A glutamate on a loop of the target, a DUF4286 domain-containing protein from Planctomycetota, sits at the heart of the site considered here. To one side lies an acidic loop, and to the other a strand bearing hydrophobic side chains. The binder is a nanobody of 117 residues. Every structure and effect on binding described below is a model's plausible estimate, and none has been measured.

The target sequence is: MAIAYTVTARFEDLDVAEEFVHWLRHGHMQDVMKGGADRAEVVRWNEPEEELHTVTVRYRFPDRSTFDEYLDAHAPILQEEGAERFPPSRGVLFSRTVGVIMLPQQD

The starting nanobody is: QVQLVESGGGLVQAGGSLRLSCAASGITLGLYIMAWYRQDPGKQRALVARIFMTGRTRYDDSVKGRFTISRDNAKNTVHLQMNSLKPEDTAVYYCNAFSLPDLRHYWGQGTQVTVSS

Here is the predicted structure of the unmutated complex.
């Protein structure tokens, strides 16, 4: 069963959020795909709170073993690169969730 | 467990000053957006001042130039310096910590500020 790996980033400043989306689209998402993800998408959320900006990045891994290999071999370096560029002192914090993708039942 | 304890409230004459303090435990305060809110009887809590993780601040228009929010990360405290107090500043004041990753608010018990004319 395919795995969804979601990174949620919340920002105090719009300019930092825009820099993060640019960084994601121009190399980082492709590096995660080289590590085993077969789909990637970044979403800018419409937020009613004008002081906060939310970005989610969702990756699909084809199965659990592919995701486990990503976590073991690729994630430490890629997460370190993100943490160095976007530390909490820039007004951003991350959260990460993992789930199993459940598709509509086909008849 | 998150605990926020306010202190420094009391009775003061108009034109006077008070300094509110909020001591945090169970959290690293520098990883939260901190704020002071006020509540009048029968009303919802209203934002007074906020300090972001970057150190940037925001104030309600009615307190700009009179109140100053500050944070001491080493002591895990946040403060509200309240100058040039007016009778309309009378309210219960609450310390608030906002968790950016999960969008949760944590509240203190409140401290009464009473400004007499």
């Amino acid at each position: 069963m395919a795995i969804a790996y979601t990174v949620t980033a919340r920002f105090e400043d719009l300019d930092v959020a825009e820099e993060f989306v640019h960084w994601l689209r121009h190399g980082h998402m492709q590096d995660v795909m080289k590590g085993g993800a077969d789909r990637a998408e970044v979403v800018r959320w419409n937020e009613p709170e004008e002081e906060l900006h939310t970005v989610t990045v969702r990756y699909r891994f084809p199965d659990r073993s592919t995701f486990d290999e990503y976590l073991d071999a690729h994630a430490p370096i890629l997460q370190e690169e993100g943490a160095e560029r976007f530390p909490p002192s820039r007004g951003v914090l991350f959260s990460r969730t993992v789930g199993v993708i459940m598709l509509p039942q086909q008849d | 467990q998150v605990q926020l304890v306010e202190s420094g409230g009391g009775l003061v004459q108009a034109g006077g000053s008070l300094r509110l303090s909020c001591a945090a435990s169970g959290i690293t305060l520098g990883l939260y957006i901190m704020a002071w809110y006020r509540q009048d009887p029968g009303k919802q809590r209203a934002l007074v001042a906020r300090i972001f993780m970057t150190g940037r601040t925001r104030y309600d228009d009615s307190v700009k130039g009179r109140f100053t929010i500050s944070r001491d990360n080493a002591k895990n405290t946040v403060h509200l310096q309240m100058n040039s107090l007016k009778p309309e500043d009378t309210a219960v004041y609450y310390c608030n910590a906002f968790s950016l990753p999960d969008l949760r608010h944590y509240w203190g018990q409140g401290t009464q500020v009473t400004v007499s004319s």

Residues are numbered sequentially along each chain, without an antibody numbering scheme. The central glutamate is the target's Glu12. Edits are always to the nanobody, and each mutant is compared with the baseline, the best design up to that point.

The first mutant, Leu31 to Val, is a poorer predicted binder. Leu31, in CDR1, rests against the target's Pro88. Valine is shorter and may not reach the proline ring, although the mutant cannot be placed reliably enough to confirm this.

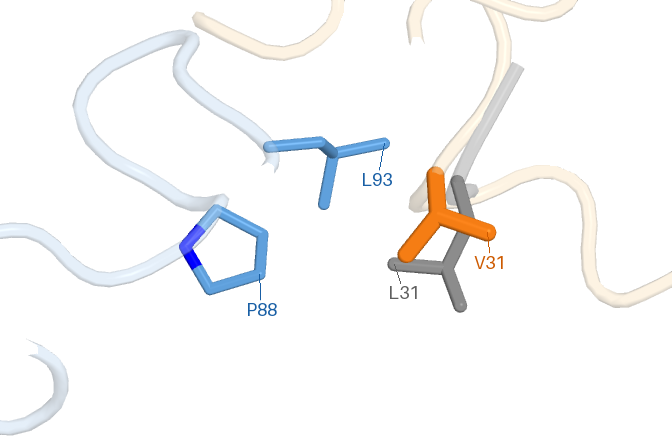
Leu31 to Val near target Pro88 and Leu93, with the old side chain in gray, the new one in orange and target residues in blue, as in all close-ups. Each close-up shows one of several predicted models, with close polar atoms joined by dashes; the discussion ignores those that don't recur across predictions.

Changing Met53 to Ile is predicted to diminish binding. This CDR2 residue makes a backbone hydrogen bond to the target's Glu12 and lies against Glu12, Gly91, Val92 and Leu93. The mutant's pose is uncertain, but a flexible methionine plausibly follows this surface better than a side chain branched near the backbone.

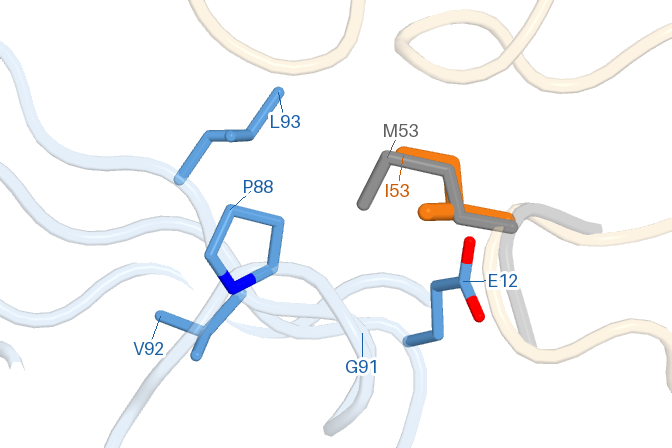
Met53 to Ile beside target Glu12, Gly91, Val92 and Leu93.

With Phe52 to Gly, Leu100 to Tyr and Pro101 to Asp together, predicted affinity decreases sharply. In the baseline, Phe52 meets the target's Glu12 and Glu51. In CDR3, Leu100 meets target Arg10 and Leu52, while Pro101 hydrogen bonds through the backbone to Arg10 and covers Leu93. Glycine removes a side chain and aspartate puts charge near a leucine, but no dependable pose emerges and no single edit can be blamed.

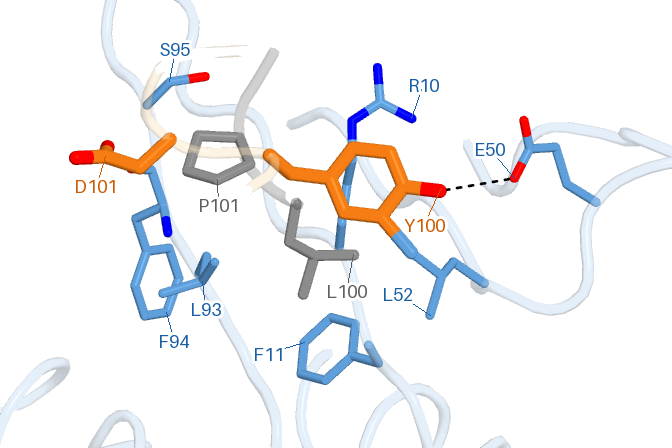
Leu100 to Tyr and Pro101 to Asp near target Arg10, Leu52 and Leu93.

Combining Phe52 to Leu, Leu100 to Arg and Leu103 to Phe gives a much poorer predicted binder. Both original leucines lean on the target's Arg10, so an arginine at 100 could bring like charges together. The smaller residue at 52 or the bulkier one at 103 could matter as well, and the placement is too doubtful to decide.

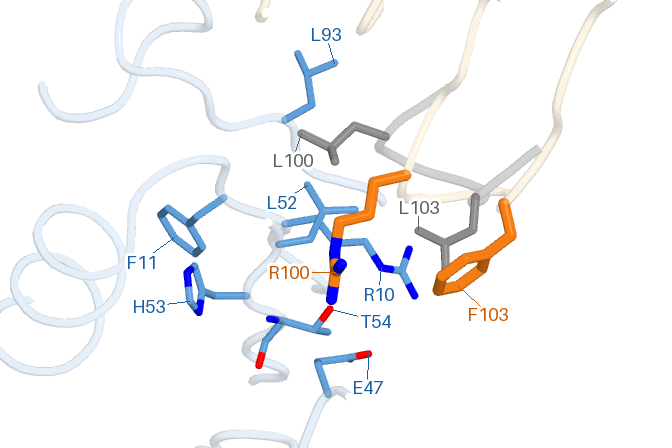
Leu100 to Arg and Leu103 to Phe, overlaid on the baseline pose, near target Arg10, Leu52 and Leu93.

For Phe52 to Asn alone, the predicted effect is strongly negative. The phenyl ring lies against the target's Glu12 and Glu51, and the mutant has no trustworthy pose. A short, polar asparagine probably offers too little reach and packing surface to replace it.

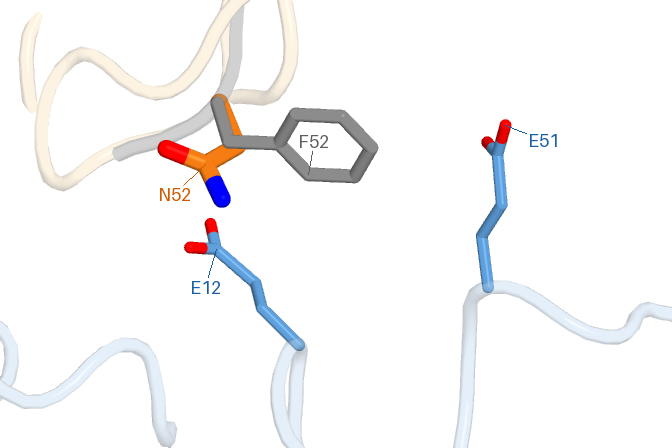
Phe52 to Asn, overlaid on the baseline pose, beside target Glu12 and Glu51.

Predicted affinity decreases when Ile33 is changed to Met. This CDR1 isoleucine also touches the target's Glu12. Its compact, branched shape may suit the space better than a long, mobile chain, though the new contacts remain unresolved.

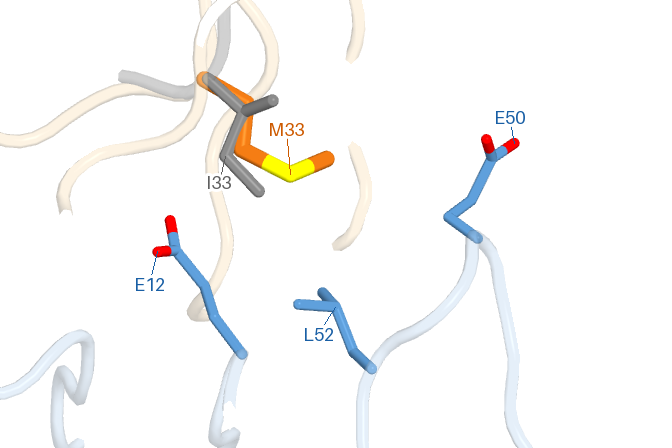
Ile33 to Met near target Glu12, Glu50 and Leu52.

Leu103 to Val yields a poorer predicted binder. Leu103, in CDR3, lies along the target's Arg10, whose hydrocarbon stem can serve as a packing surface. The model does not settle on a pose, but valine may be too short to use that surface.

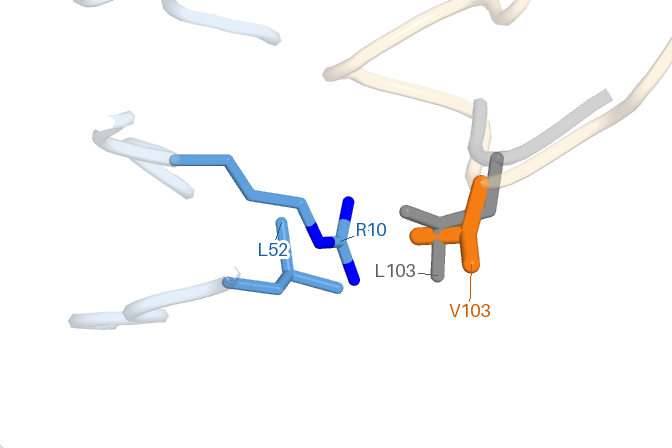
Leu103 to Val near target Arg10 and Leu52.

Replacing Arg50 with Trp is predicted to diminish binding greatly. Arg50, in CDR2, forms salt bridges with Glu49 and Glu51 of the target's acidic loop. Tryptophan is bulky and neutral, and either property could explain why the complex is no longer modelled convincingly.

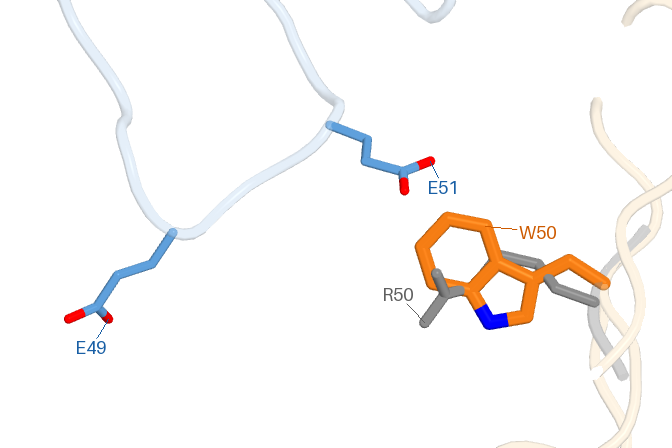
Arg50 to Trp beside target Glu49 and Glu51.

The predicted effect of Leu103 to Gln is negative, and the pose is again uncertain. Glutamine has the length that valine lacks, but it ends in a polar amide. The two results suggest that the contact with the target's Arg10 benefits from both reach and hydrophobicity.

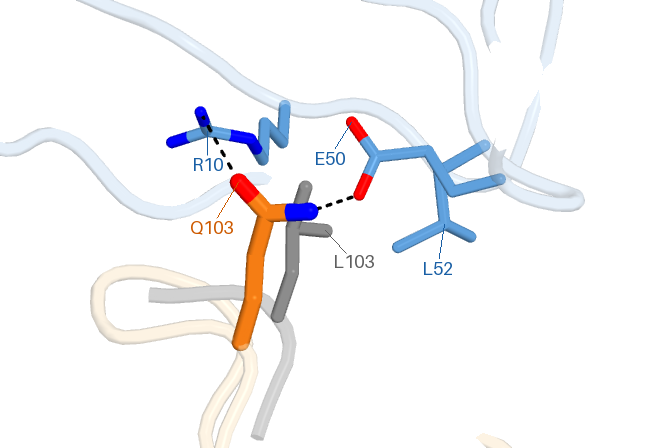
Leu103 to Gln near target Arg10, Glu50 and Leu52.

Asp102 to Ser leaves predicted affinity essentially unchanged. Either side chain at this CDR3 position only grazes the target's Arg10, so the aspartate's charge appears to contribute little. The baseline keeps Asp102.

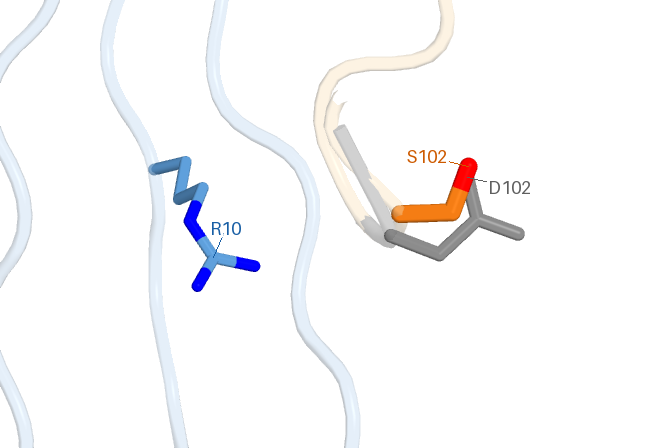
Asp102 to Ser beside target Arg10.

Changing Arg56 to Met produces a far poorer predicted binder. Arg56, in CDR2, makes a salt bridge with the target's Asp13. No reliable pose is available for the mutant, but methionine retains much of the length without the charge, which suggests that a cationic, hydrogen-bonding tip matters here.

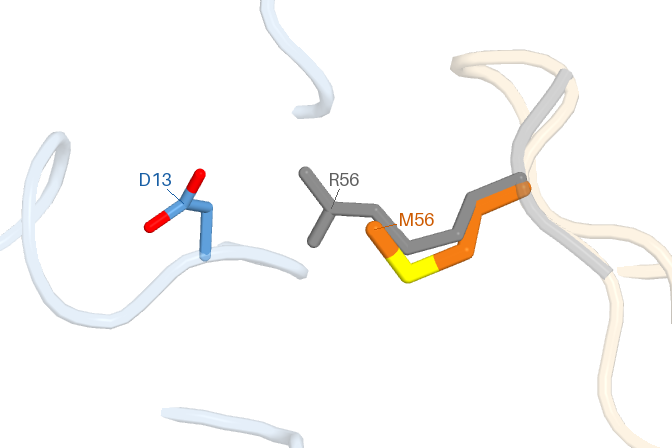
Arg56 to Met beside target Asp13.

Phe98 to Leu is predicted to boost binding, and this mutant becomes the baseline. The CDR3 phenylalanine rests on the target's Leu52, whereas the leucine meets Glu50. Elsewhere, the nanobody's Arg56 trades its salt bridge with Asp13 for a hydrogen bond to the Glu12 backbone, and Leu103 gains contact with target Glu47. The smaller side chain may let the nanobody sit more comfortably against the acidic loop.

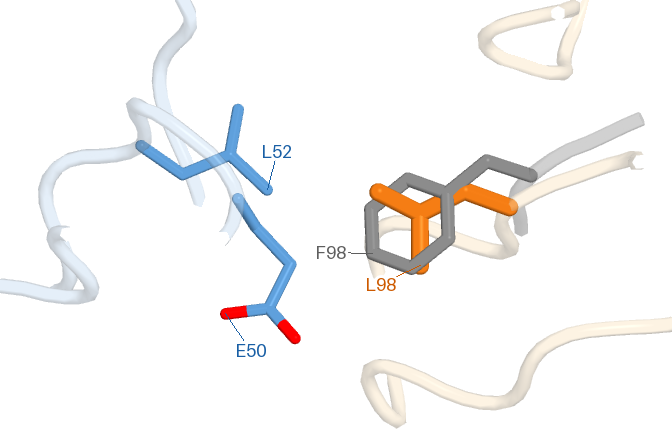
Phe98 to Leu near target Glu50 and Leu52.

With Pro101 to Leu, predicted affinity increases, and the edit is carried forward. Leucine preserves both the backbone hydrogen bond to the target's Arg10 and the packing on Leu93. The nanobody's Arg56 regains Asp13, while Arg50 loses its salt bridge to Glu51 and Leu103 leaves Glu47. These exchanges do not clearly explain the gain, though leucine may cover Leu93 more fully or relax the loop.

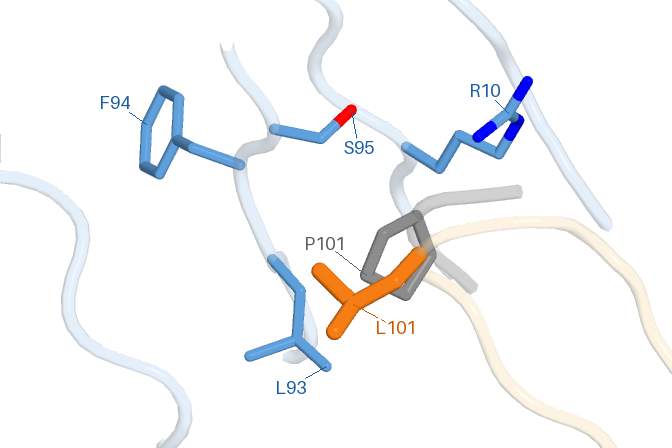
Pro101 to Leu near target Arg10, Leu93, Phe94 and Ser95.

Phe52 to Lys has a roughly neutral predicted effect and is not retained. Lysine still lies against the target's Glu12 and adds a hydrogen bond to its backbone. The nanobody's Arg56 loses its own bond to that backbone, while Arg50 recovers Glu51 and Leu103 recovers Glu47. An aromatic ring thus seems dispensable on this baseline, perhaps because lysine, unlike asparagine, supplies a long stem and a charge suited to the acidic surroundings.

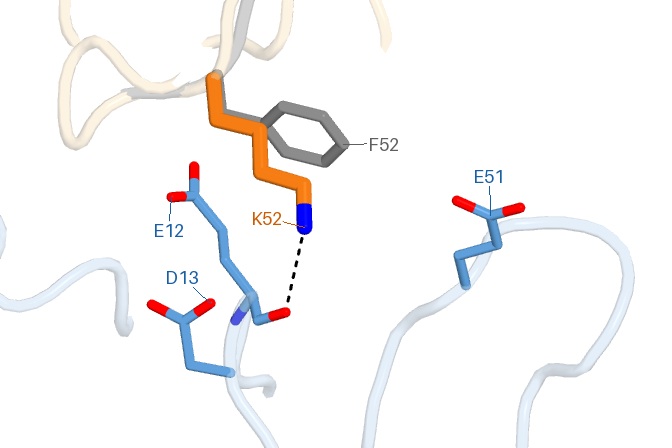
Phe52 to Lys near target Glu12, Asp13 and Glu51.

The mutant carrying Leu31 to Lys, Arg58 to Asn and Leu103 to Gln is a much poorer predicted binder. Lys31 gives up the target's Pro88 and only brushes Leu93. In CDR2, Asn58 makes no consistent contact where arginine paired with Glu51, and in CDR3, Gln103 hardly meets Arg10. Arg56 and Leu100 also lose hydrogen bonds involving the backbone, to target Glu12 and Arg10 respectively. Gln103 is unfavorable alone in the starting design, but the share of each edit here is unknown.

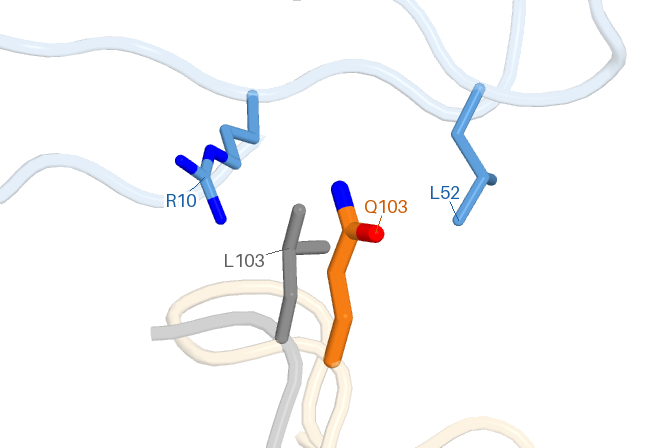
Leu103 to Gln near target Arg10 and Leu52.

Making Arg56 to Lys, Leu100 to Tyr and Leu101 to Ile together gives a better predicted binder, and all three are kept. Lys56 holds the salt bridge with the target's Asp13, though not the bond to the Glu12 backbone. Tyr100 keeps the backbone hydrogen bond to Arg10 and the packing on Leu52 and Leu93. It no longer packs on Arg10, but lies against Glu12 and hydrogen bonds to it. Ile101 retains its predecessor's contacts and adds Ser95.

Around these edits, the nanobody's Ile33 shifts from target Glu12 to Leu52, Met53 exchanges packing on Glu12 for Val92, and Arg50 regains Glu51. Tyrosine's ring and hydroxyl seem well matched to this mixed surface, but the gain belongs to the combination. The earlier decline with Tyr100 may therefore reflect the accompanying Gly52 and Asp101, or the different baseline.

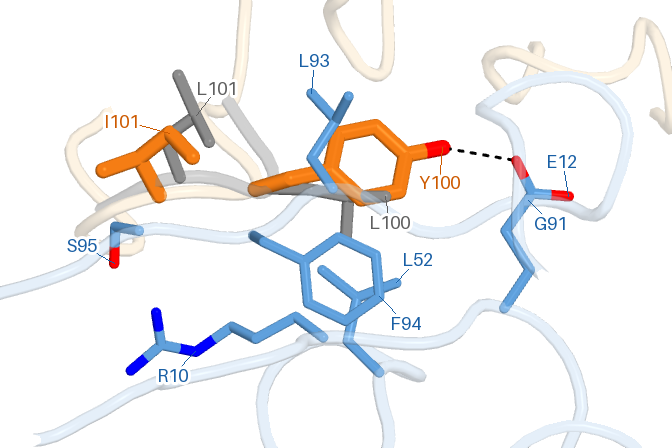
Leu100 to Tyr and Leu101 to Ile near target Arg10, Glu12, Leu52, Leu93 and Ser95.

This mutant is the best design overall. It differs from the start by Arg56 to Lys, Phe98 to Leu, Leu100 to Tyr and Pro101 to Ile, and it is a far better predicted binder with a confidently modelled interface.

Its sequence is: QVQLVESGGGLVQAGGSLRLSCAASGITLGLYIMAWYRQDPGKQRALVARIFMTGKTRYDDSVKGRFTISRDNAKNTVHLQMNSLKPEDTAVYYCNALSYIDLRHYWGQGTQVTVSS

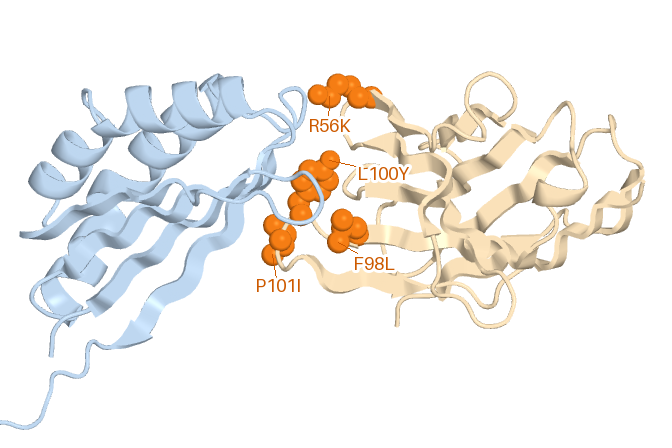
The final complex, with the target in pale blue, the nanobody in pale orange and side chains that differ from the start as orange spheres.

Against this target, the predictions favor a positively charged CDR2 facing the acidic residues: Arg50 toward Glu50 and Glu51, Arg58 toward Glu51, and lysine or arginine at 56 toward Asp13. The target's Glu12 is held by hydrogen bonds from Thr54 and the Met53 backbone, and by a large or long side chain at 52, either phenylalanine or lysine. Flexible Met53 also covers the target's Pro88 and Gly91 to Leu93.

In CDR3, the predictions favor backbone hydrogen bonds from positions 100 and 101 to the target's Arg10, surrounded by largely hydrophobic side chains. These are leucine at 98 and 103, leucine or isoleucine at 101 over target Leu93, and, in the best combination, tyrosine at 100 reaching Glu12. The nanobody's His105 adds a hydrogen bond to Glu50, while position 102 tolerates serine. CDR1 fares best with its original Leu31 and Ile33. The edits to avoid, on these predictions, are neutral hydrophobic replacements at 50 or 56, a short polar residue at 52, isoleucine at 53, and a shorter or more polar side chain at 103.